# Designing a minibinder for an ESX-1 secretion-associated protein

The target is an ESX-1 secretion-associated protein from Mycobacteroides.

Target sequence: MNPGLNVNPEELKKLAEHLNGTVTEFNATAGHLTQLAGELPRLLQGKAGDAARAAMGEFVTALSELGAEEQRIAEKVSDFAKTFASGESLRATAITQTRNG

Starting binder sequence: ESSVEAFIREKLSEASDVLESLESGDPSPEDVAEFLVDAAETFKELRKNSDDPEAQKLLQEYAEMILEVLAKFAEKN

Modelled complex:
Amino acid sequence: MNPGLNVNPEELKKLAEHLNGTVTEFNATAGHLTQLAGELPRLLQGKAGDAARAAMGEFVTALSELGAEEQRIAEKVSDFAKTFASGESLRATAITQTRNG
Amino acid sequence: ESSVEAFIREKLSEASDVLESLESGDPSPEDVAEFLVDAAETFKELRKNSDDPEAQKLLQEYAEMILEVLAKFAEKN
Repeated sequence: MNPGLNVNPEELKKLAEHLNGTVTEFNATAGHLTQLAGELPRLLQGKAGDAARAAMGEFVTALSELGAEEQRIAEKVSDFAKTFASGESLRATAITQTRNG
Repeated sequence: ESSVEAFIREKLSEASDVLESLESGDPSPEDVAEFLVDAAETFKELRKNSDDPEAQKLLQEYAEMILEVLAKFAEKN
């Protein structure tokens, strides 16, 4: 949106909420996949079944890693938004509106 | 849309076709295993190249479709 970086706490909060929603969905999918992958030896025997089980294990790991990364980003975005909101509130309290612009 | 988003949508269509086959037909366990292996590898590659929020939303949908394929296969067997 802005060619120079302007911080908008509400937009940052919306981004954090989106990331948290994505984290929740990835974690739910990973949990269900973990349960079903445990059944793969019964459902898919032999070399093909072994490959599918291994692939699903790697897939679950990738989902969990993506979820953890998204969670860390969401936390940093949220903390950043709170820092700017606190700074804006302190300036507004002390003098006048800060950076109306 | 980006070329990554277009590719993910193509992969979503492929997964949907597999799911439909499971609902109306009976693909061999080997065909399902092959799909799962290919889908897992595809997901890992797309994750590395999917930075924007729309691509990540589509990637989440792809993961859910992979889950549905496996769940349906398990249900039928």

All structures and binding outcomes here are predicted by computation, and none has been measured in the laboratory.

## Glu30Tyr and Ala40Tyr

What happens when two tyrosines enter the binder's second helix? In the starting design, our first incumbent, Glu30 has no steady partner and Ala40 rests against the target's Ala55.

Predicted binding is greatly reduced, and the mutant finds no reliable placement. Two facing alanines suggest a close approach with little room for a ring, though either mutation could be responsible.

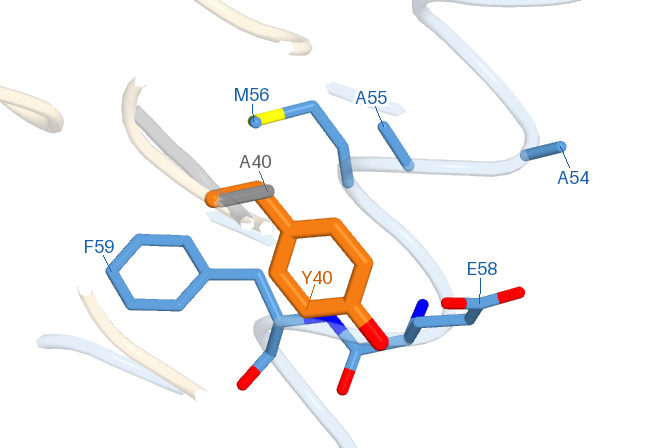
Ala40Tyr near the target's Ala55 and Phe59, with the mutant laid onto the earlier pose, the old side chain gray, the new one orange and target residues blue. Throughout, dashed lines are the polar contacts of just the one model drawn; the discussion ignores those that don't recur across predictions.

## Ser50Ala

Does a loop hydroxyl matter? The binder's Ser50 makes no lasting contact with the target.

Predicted binding is essentially unchanged, so the incumbent stays. Alanine makes no steady contact either, which probably explains the indifference.

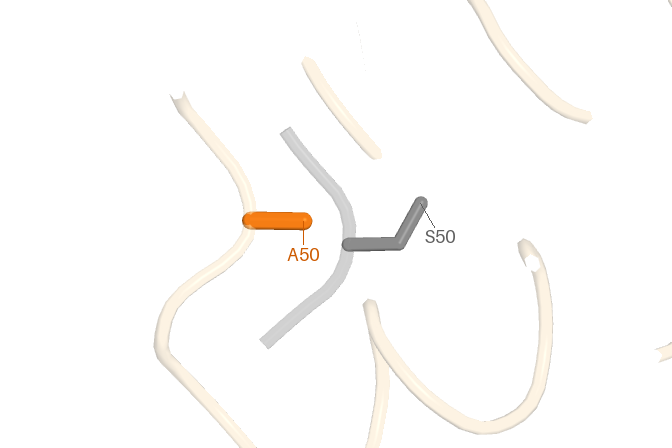
Ser50Ala, with no target residue near enough to draw.

## Pro53Gln and Ala74Ile

What about changing both ends of the binder's third helix? Pro53 only grazes the target's His18, and Ala74 scarcely reaches the target's Leu36, Glu39 and Leu43.

This mutant ranks better and becomes the incumbent. Ile74 packs against all three of those residues, while Gln53 merely brushes the target's Leu19. A larger hydrophobic side chain plausibly fills space that alanine left empty, but the two mutations are not tested apart.

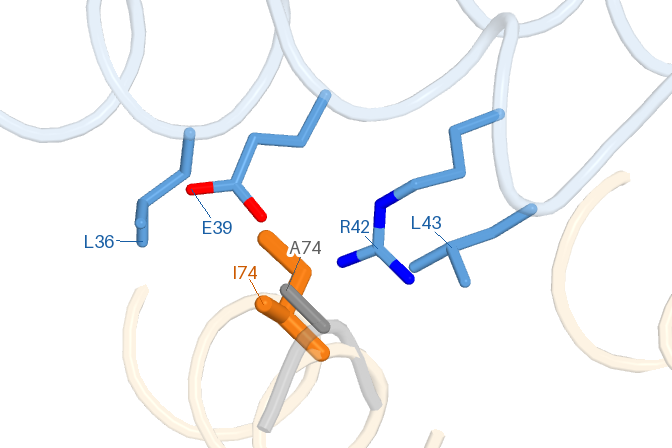
Ala74Ile beside the target's Leu36, Glu39, Arg42 and Leu43.

## Gln56Asn and Asn77Leu

How do a shorter amide and a hydrophobic final residue fare? The binder's Gln56 lightly touches the target's Phe26, Leu66 and Glu70, and its Asn77 skims the target's Arg42 and Leu43.

The pair is computed to be strongly unfavorable. Asn56 hydrogen-bonds to the target's Glu70 and Leu77 packs against its Leu43. Elsewhere, however, the binder's Arg47 loses its salt bridge to Glu65, Phe73 loses Leu43, and Ile74 loses Glu39. These losses may outweigh the local gains.

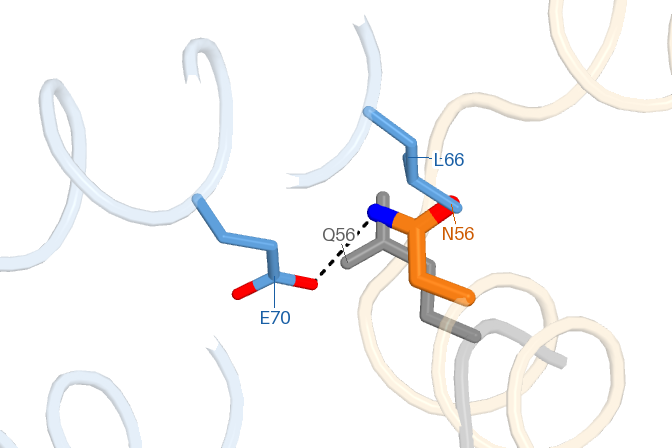
Gln56Asn near the target's Leu66 and Glu70.

## Leu70Tyr

Can a ring replace the binder's Leu70, which sits in the third helix against the target's Leu36 and Leu40?

Predicted binding falls sharply, and no dependable complex emerges. This mutation acts alone, so the effect is its own. Tyrosine is probably too bulky for the site, and its hydroxyl may lack a partner among the leucines.

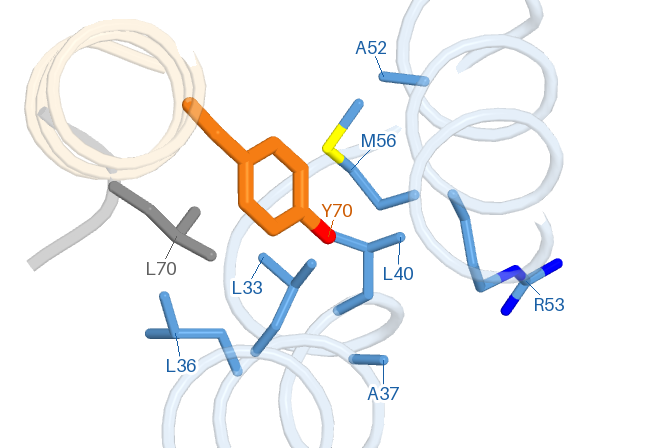
Leu70Tyr among target residues including Leu33, Leu36, Leu40 and Met56.

## Ala33Tyr and Phe73Ile

Suppose the binder gains a ring on its second helix and gives one up on its third? Ala33 lies against the target's Leu44 and Ala48, and Phe73 against its Leu43 and Leu44.

The exchange is expected to hurt badly, leaving the binding arrangement uncertain. Tyrosine may crowd the first site, isoleucine may underfill the second, or both.

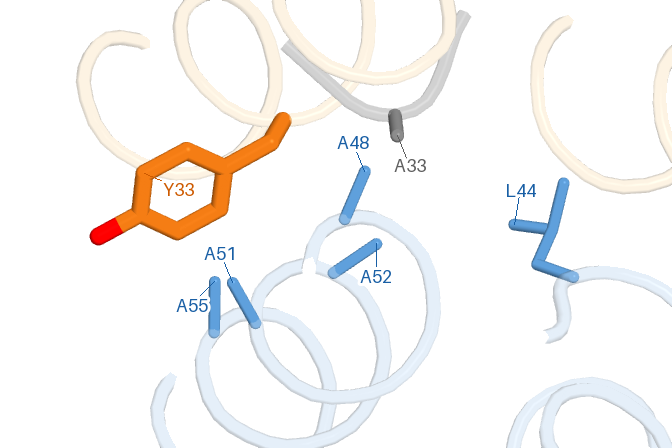
Ala33Tyr near the target's Leu44, Ala48, Ala51, Ala52 and Ala55.

## Gln60Met and Phe73Glu

What if one polar residue turns hydrophobic while a hydrophobic one takes a charge? The binder's Gln60 packs against the target's Glu25 and Phe26 and hydrogen-bonds to Glu25. Phe73 covers the target's Leu43 and Leu44.

The mutant ranks far worse. Met60 keeps only Phe26, and Glu73 holds no steady contact. Both losses could contribute: methionine cannot replace the amide's hydrogen bond, and a carboxylate is a poor partner for leucines.

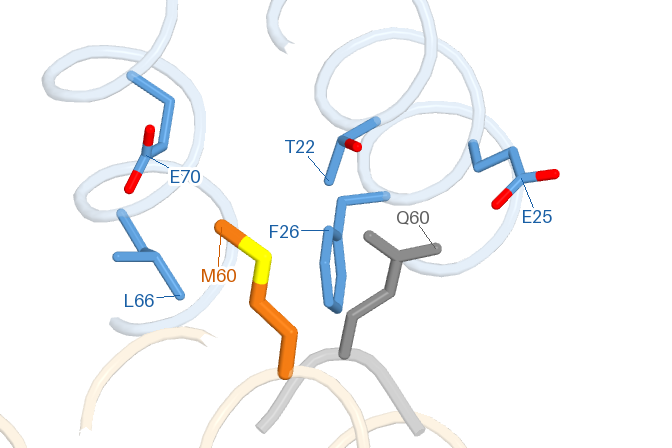
Gln60Met near the target's Thr22, Glu25 and Phe26.

## Phe43Tyr and Leu70Ile

Are conservative swaps noticed? The binder's Phe43, on the second helix, packs against the target's Phe59, Ala62 and Leu63, while Leu70 meets the target's Leu36 and Leu40.

Predicted binding hardly moves, and the incumbent stands. Tyr43 keeps all three partners, Ile70 keeps only Leu36, and the binder's Gln60 shifts its hydrogen bond from Glu25 to Thr29. Preserving a ring at 43 and an aliphatic chain at 70 appears sufficient here.

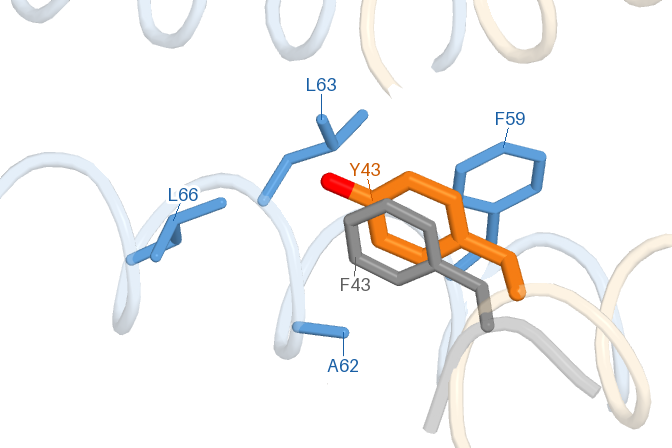
Phe43Tyr beside the target's Phe59, Ala62, Leu63 and Leu66.

## Pro29Val and Ala33Met

How does the start of the binder's second helix take two hydrophobic substitutions? Pro29 brushes the target's Leu43 and Leu44, and Ala33 contacts its Leu44 and Ala48.

The result is computed to be highly unfavorable. Val29 only grazes Leu44, while Met33 adds the target's Ala52. Yet the binder's Val37, Ala63 and Phe73 lose Ala51, Phe59 and Leu43 respectively. Like tyrosine earlier, methionine at 33 may wedge the proteins apart, although removing the proline could also matter.

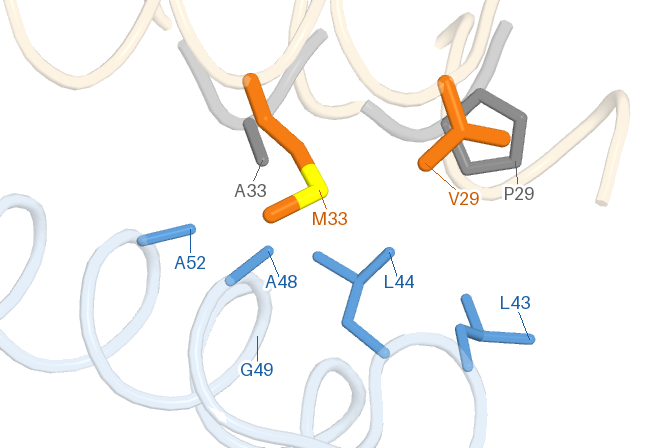
Ala33Met and Pro29Val near the target's Leu43, Leu44, Ala48 and Ala52.

## Phe73Trp

What does a larger ring do at the binder's position 73, where phenylalanine meets the target's Leu43 and Leu44?

Predicted binding is improved, making this mutant the incumbent. Trp73 keeps both leucines and adds the target's Leu40, although the neighboring Ile74 gives up Leu43. The broad indole likely covers this hydrophobic patch more fully, consistent with the poor showing of mutants carrying isoleucine or glutamate here.

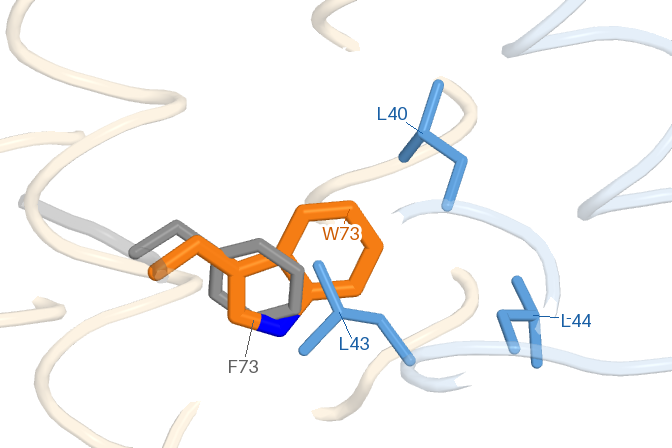
Phe73Trp against the target's Leu40, Leu43 and Leu44.

## Pro29Ala, Phe43Tyr and Leu67Met

How does Phe43Tyr behave in different company? The binder's Pro29 now packs against the target's Leu44, Phe43 against Phe59, Ala62 and Leu63, and third-helix Leu67 against His32, Leu33 and Leu36.

Predicted binding is much reduced. Ala29 keeps Leu44, Tyr43 loses Ala62, and Met67 trades Leu36 for Thr29. The binder's Ile74 regains Leu43, but its Arg47 loses the Glu65 salt bridge, Ala63 loses Leu63, and Asn77 loses Leu43. Since Tyr43 was tolerated before, suspicion falls on the other mutations or the combination.

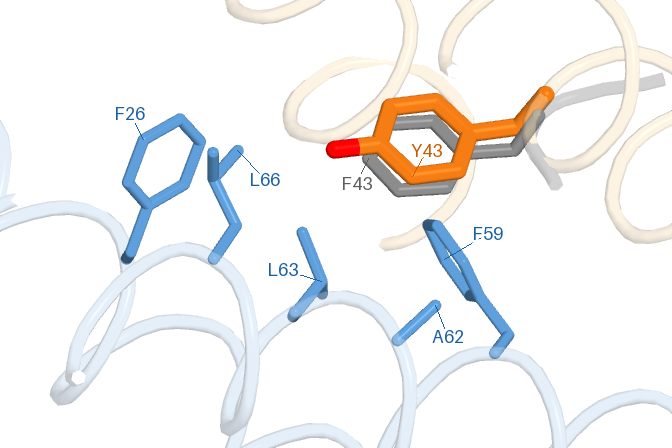
Phe43Tyr near the target's Phe26, Phe59, Ala62, Leu63 and Leu66.

## Glu30Val and Ala39Gln

Do marginal positions on the binder's second helix count? Glu30 just reaches the target's Leu44, and Ala39 just reaches its Phe59.

This mutant ranks far below the incumbent. Val30 skims Leu44 and Ala48, and Gln39 has no steady partner. The binder's Ile74 picks up Leu43, but Ala63 loses Leu63, Leu70 loses Leu40, and Asn77 loses a backbone hydrogen bond to the target's Arg42. The local contacts do not explain so large a drop.

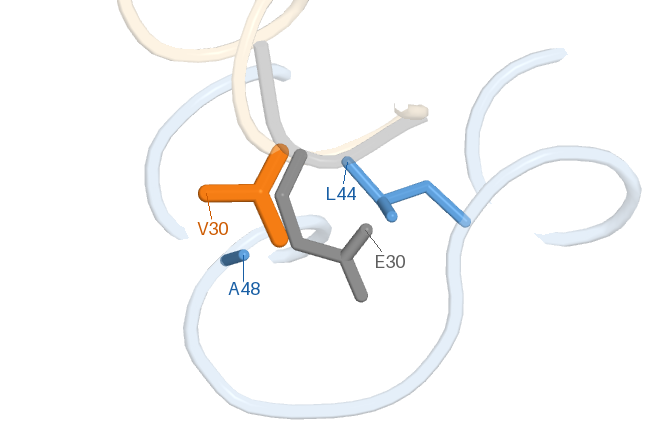
Glu30Val near the target's Leu44 and Ala48.

## Arg47Tyr and Leu67Phe

Can aromatics stand in for a charge and a leucine? The binder's Arg47, late in the second helix, touches the target's Ala62 and forms salt bridges with Glu65 and Glu69. Leu67 lies against the target's His32, Leu33 and Leu36.

The substitutions are expected to hurt severely, and the model cannot place the mutant with confidence. Tyrosine cannot form those salt bridges, and phenylalanine may crowd its site, so either could be the cause.

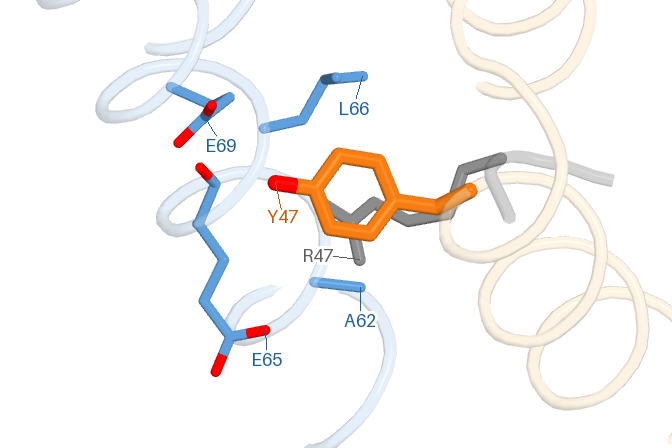
Arg47Tyr near the target's Ala62, Glu65, Leu66 and Glu69.

## Leu36Gln, Leu67Gln and Trp73His

What follows when three hydrophobic contacts become polar? The binder's Leu36 meets the target's Met56, Leu67 meets His32, Leu33 and Leu36, and Trp73 meets Leu40, Leu43 and Leu44.

Predicted binding drops steeply, with no trustworthy arrangement of the two chains. Removing so much nonpolar surface at once probably costs too much, but this does not show that each position must be hydrophobic.

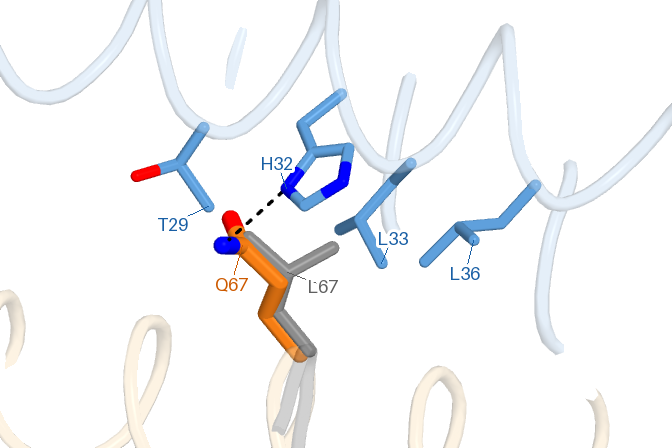
Leu67Gln near the target's Thr29, His32, Leu33 and Leu36.

## Glu30Ile, Glu64Arg and Leu67Glu

What comes of rearranging the binder's charges? Glu30 grazes the target's Leu44, Glu64 sits near the like-charged Glu25, and Leu67 packs against His32, Leu33 and Leu36.

The mutant ranks about level with the incumbent and is not carried forward. Ile30 packs against Leu44, Arg64 scarcely touches Glu25, and Glu67 hydrogen-bonds to the target's Thr29 and His32 while keeping Leu33. The binder's Ile66 and Leu70 gain Met56, whereas Gln60 loses packing with Glu25 and Ala63 with Leu63. Position 67 apparently borders both polar and hydrophobic surface, and the gains and losses may cancel.

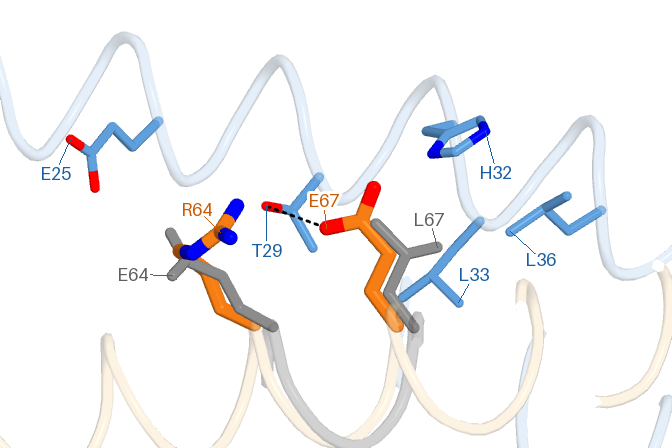
Leu67Glu and Glu64Arg near the target's Glu25, Thr29, His32, Leu33 and Leu36.

## Ile66Ala and Leu67Phe

Can one side chain shrink while its neighbor grows? The binder's Ile66 contacts the target's Phe59, and Leu67 contacts its His32, Leu33 and Leu36.

The trade is computed to be very unfavorable and yields no convincing complex. Both mutants carrying Phe67 end this way, suggesting a poor fit for the ring, though Ala66 may also leave a cavity.

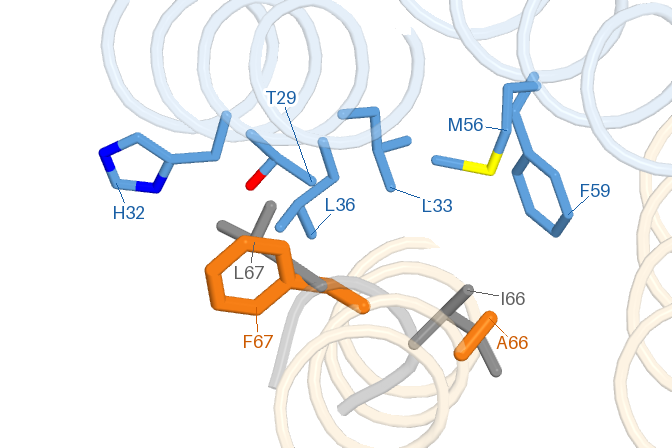
Leu67Phe and Ile66Ala near the target's His32, Leu33, Leu36, Met56 and Phe59.

## Phe43Thr

How does a small polar residue fare in place of the binder's Phe43, which spans the target's Phe59, Ala62 and Leu63?

Predicted binding is reduced by a wide margin. Thr43 retains only Phe59. The binder's Ile74 gains Leu43, but Pro29 loses Leu44, Trp73 loses Leu40, and Arg47 loses its Glu69 salt bridge. Given that tyrosine can be tolerated here, the ring's bulk likely helps seat the whole interface.

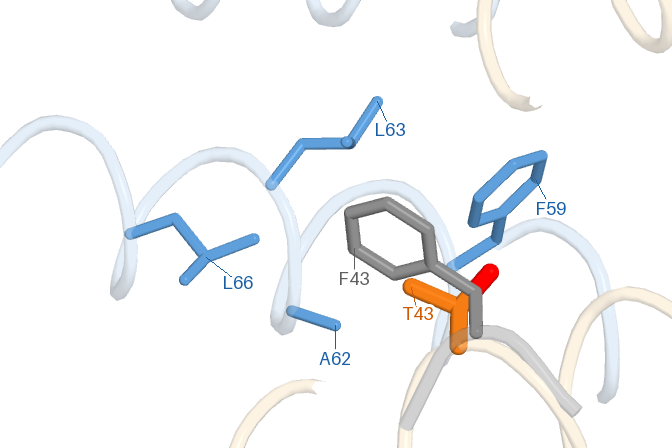
Phe43Thr near the target's Phe59, Ala62, Leu63 and Leu66.

## Val4Thr, Ile8Val and Gln56Met

What do two first-helix mutations and a methionine in the third helix bring? The binder's Val4 and Ile8 have no steady target contact, and Gln56 lightly touches the target's Phe26, Leu66 and Glu70.

The mutant ranks better and takes over as incumbent. Met56 packs against all three residues, while Thr4 and Val8 still have no partner. The binder's Tyr62 gains Phe59, and Arg47 loses its Glu69 salt bridge. Methionine plausibly suits this partly hydrophobic site better than glutamine or asparagine, though the first-helix mutations may contribute indirectly.

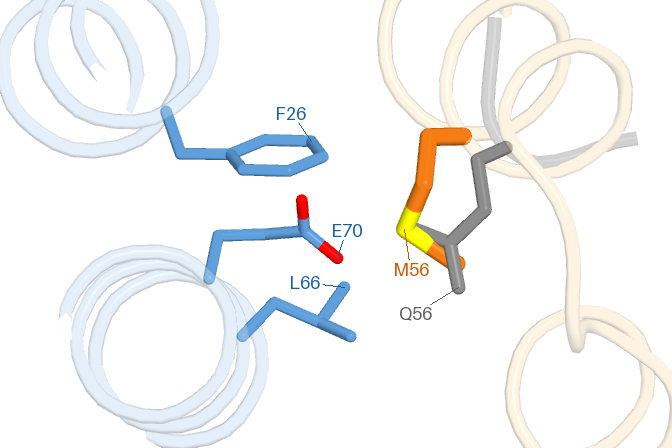
Gln56Met beside the target's Phe26, Leu66 and Glu70.

## The resulting design

The best design carries Val4Thr, Ile8Val, Pro53Gln, Gln56Met, Phe73Trp and Ala74Ile. It ranks far better than the start, and its interface is predicted with confidence.

Final binder sequence: ESSTEAFVREKLSEASDVLESLESGDPSPEDVAEFLVDAAETFKELRKNSDDQEAMKLLQEYAEMILEVLAKWIEKN

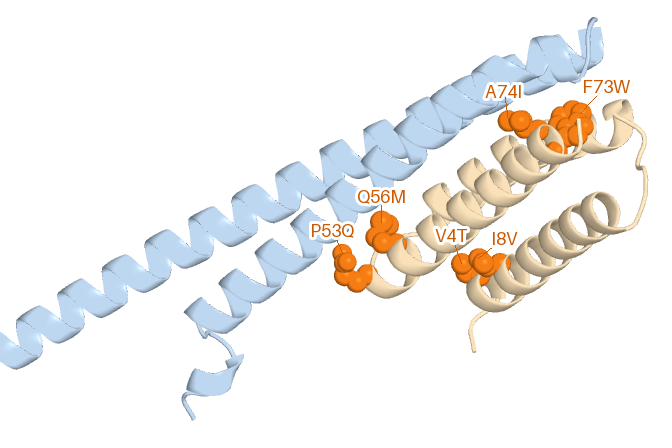
The final complex, with the target pale blue, the binder pale orange and side chains that differ from the start as orange spheres.

## What this target wants from a binder

The predictions favor hydrophobic packing from the binder's second and third helices. Position 43 wants an aromatic ring against the target's Phe59, Ala62, Leu63 and Leu66, and position 73 does best with tryptophan over its Leu40, Leu43 and Leu44. Position 70 suits a leucine-sized aliphatic chain. Isoleucine at 74 and methionine at 56 fill out the packing, though each arrived with other mutations. The binder's Leu36, Val37, Ile66 and Leu67 complete the hydrophobic face, with glutamate at 67 tolerated in one combination.

Polar partners line the edges: the binder's Lys44 and Arg47 pair with the target's Glu58 and Glu65, while its Gln53 and Gln60 hydrogen-bond to His18 and Thr29.

The predictions argue against shrinking the ring at binder position 43 or placing tyrosine at 70. On weaker evidence from combined mutations, they also disfavor bulk at 33 and 40, phenylalanine at 67, smaller or charged residues at 73, and replacing Pro29 or Arg47. They tend to reward added packing that leaves the rest of the interface largely in place.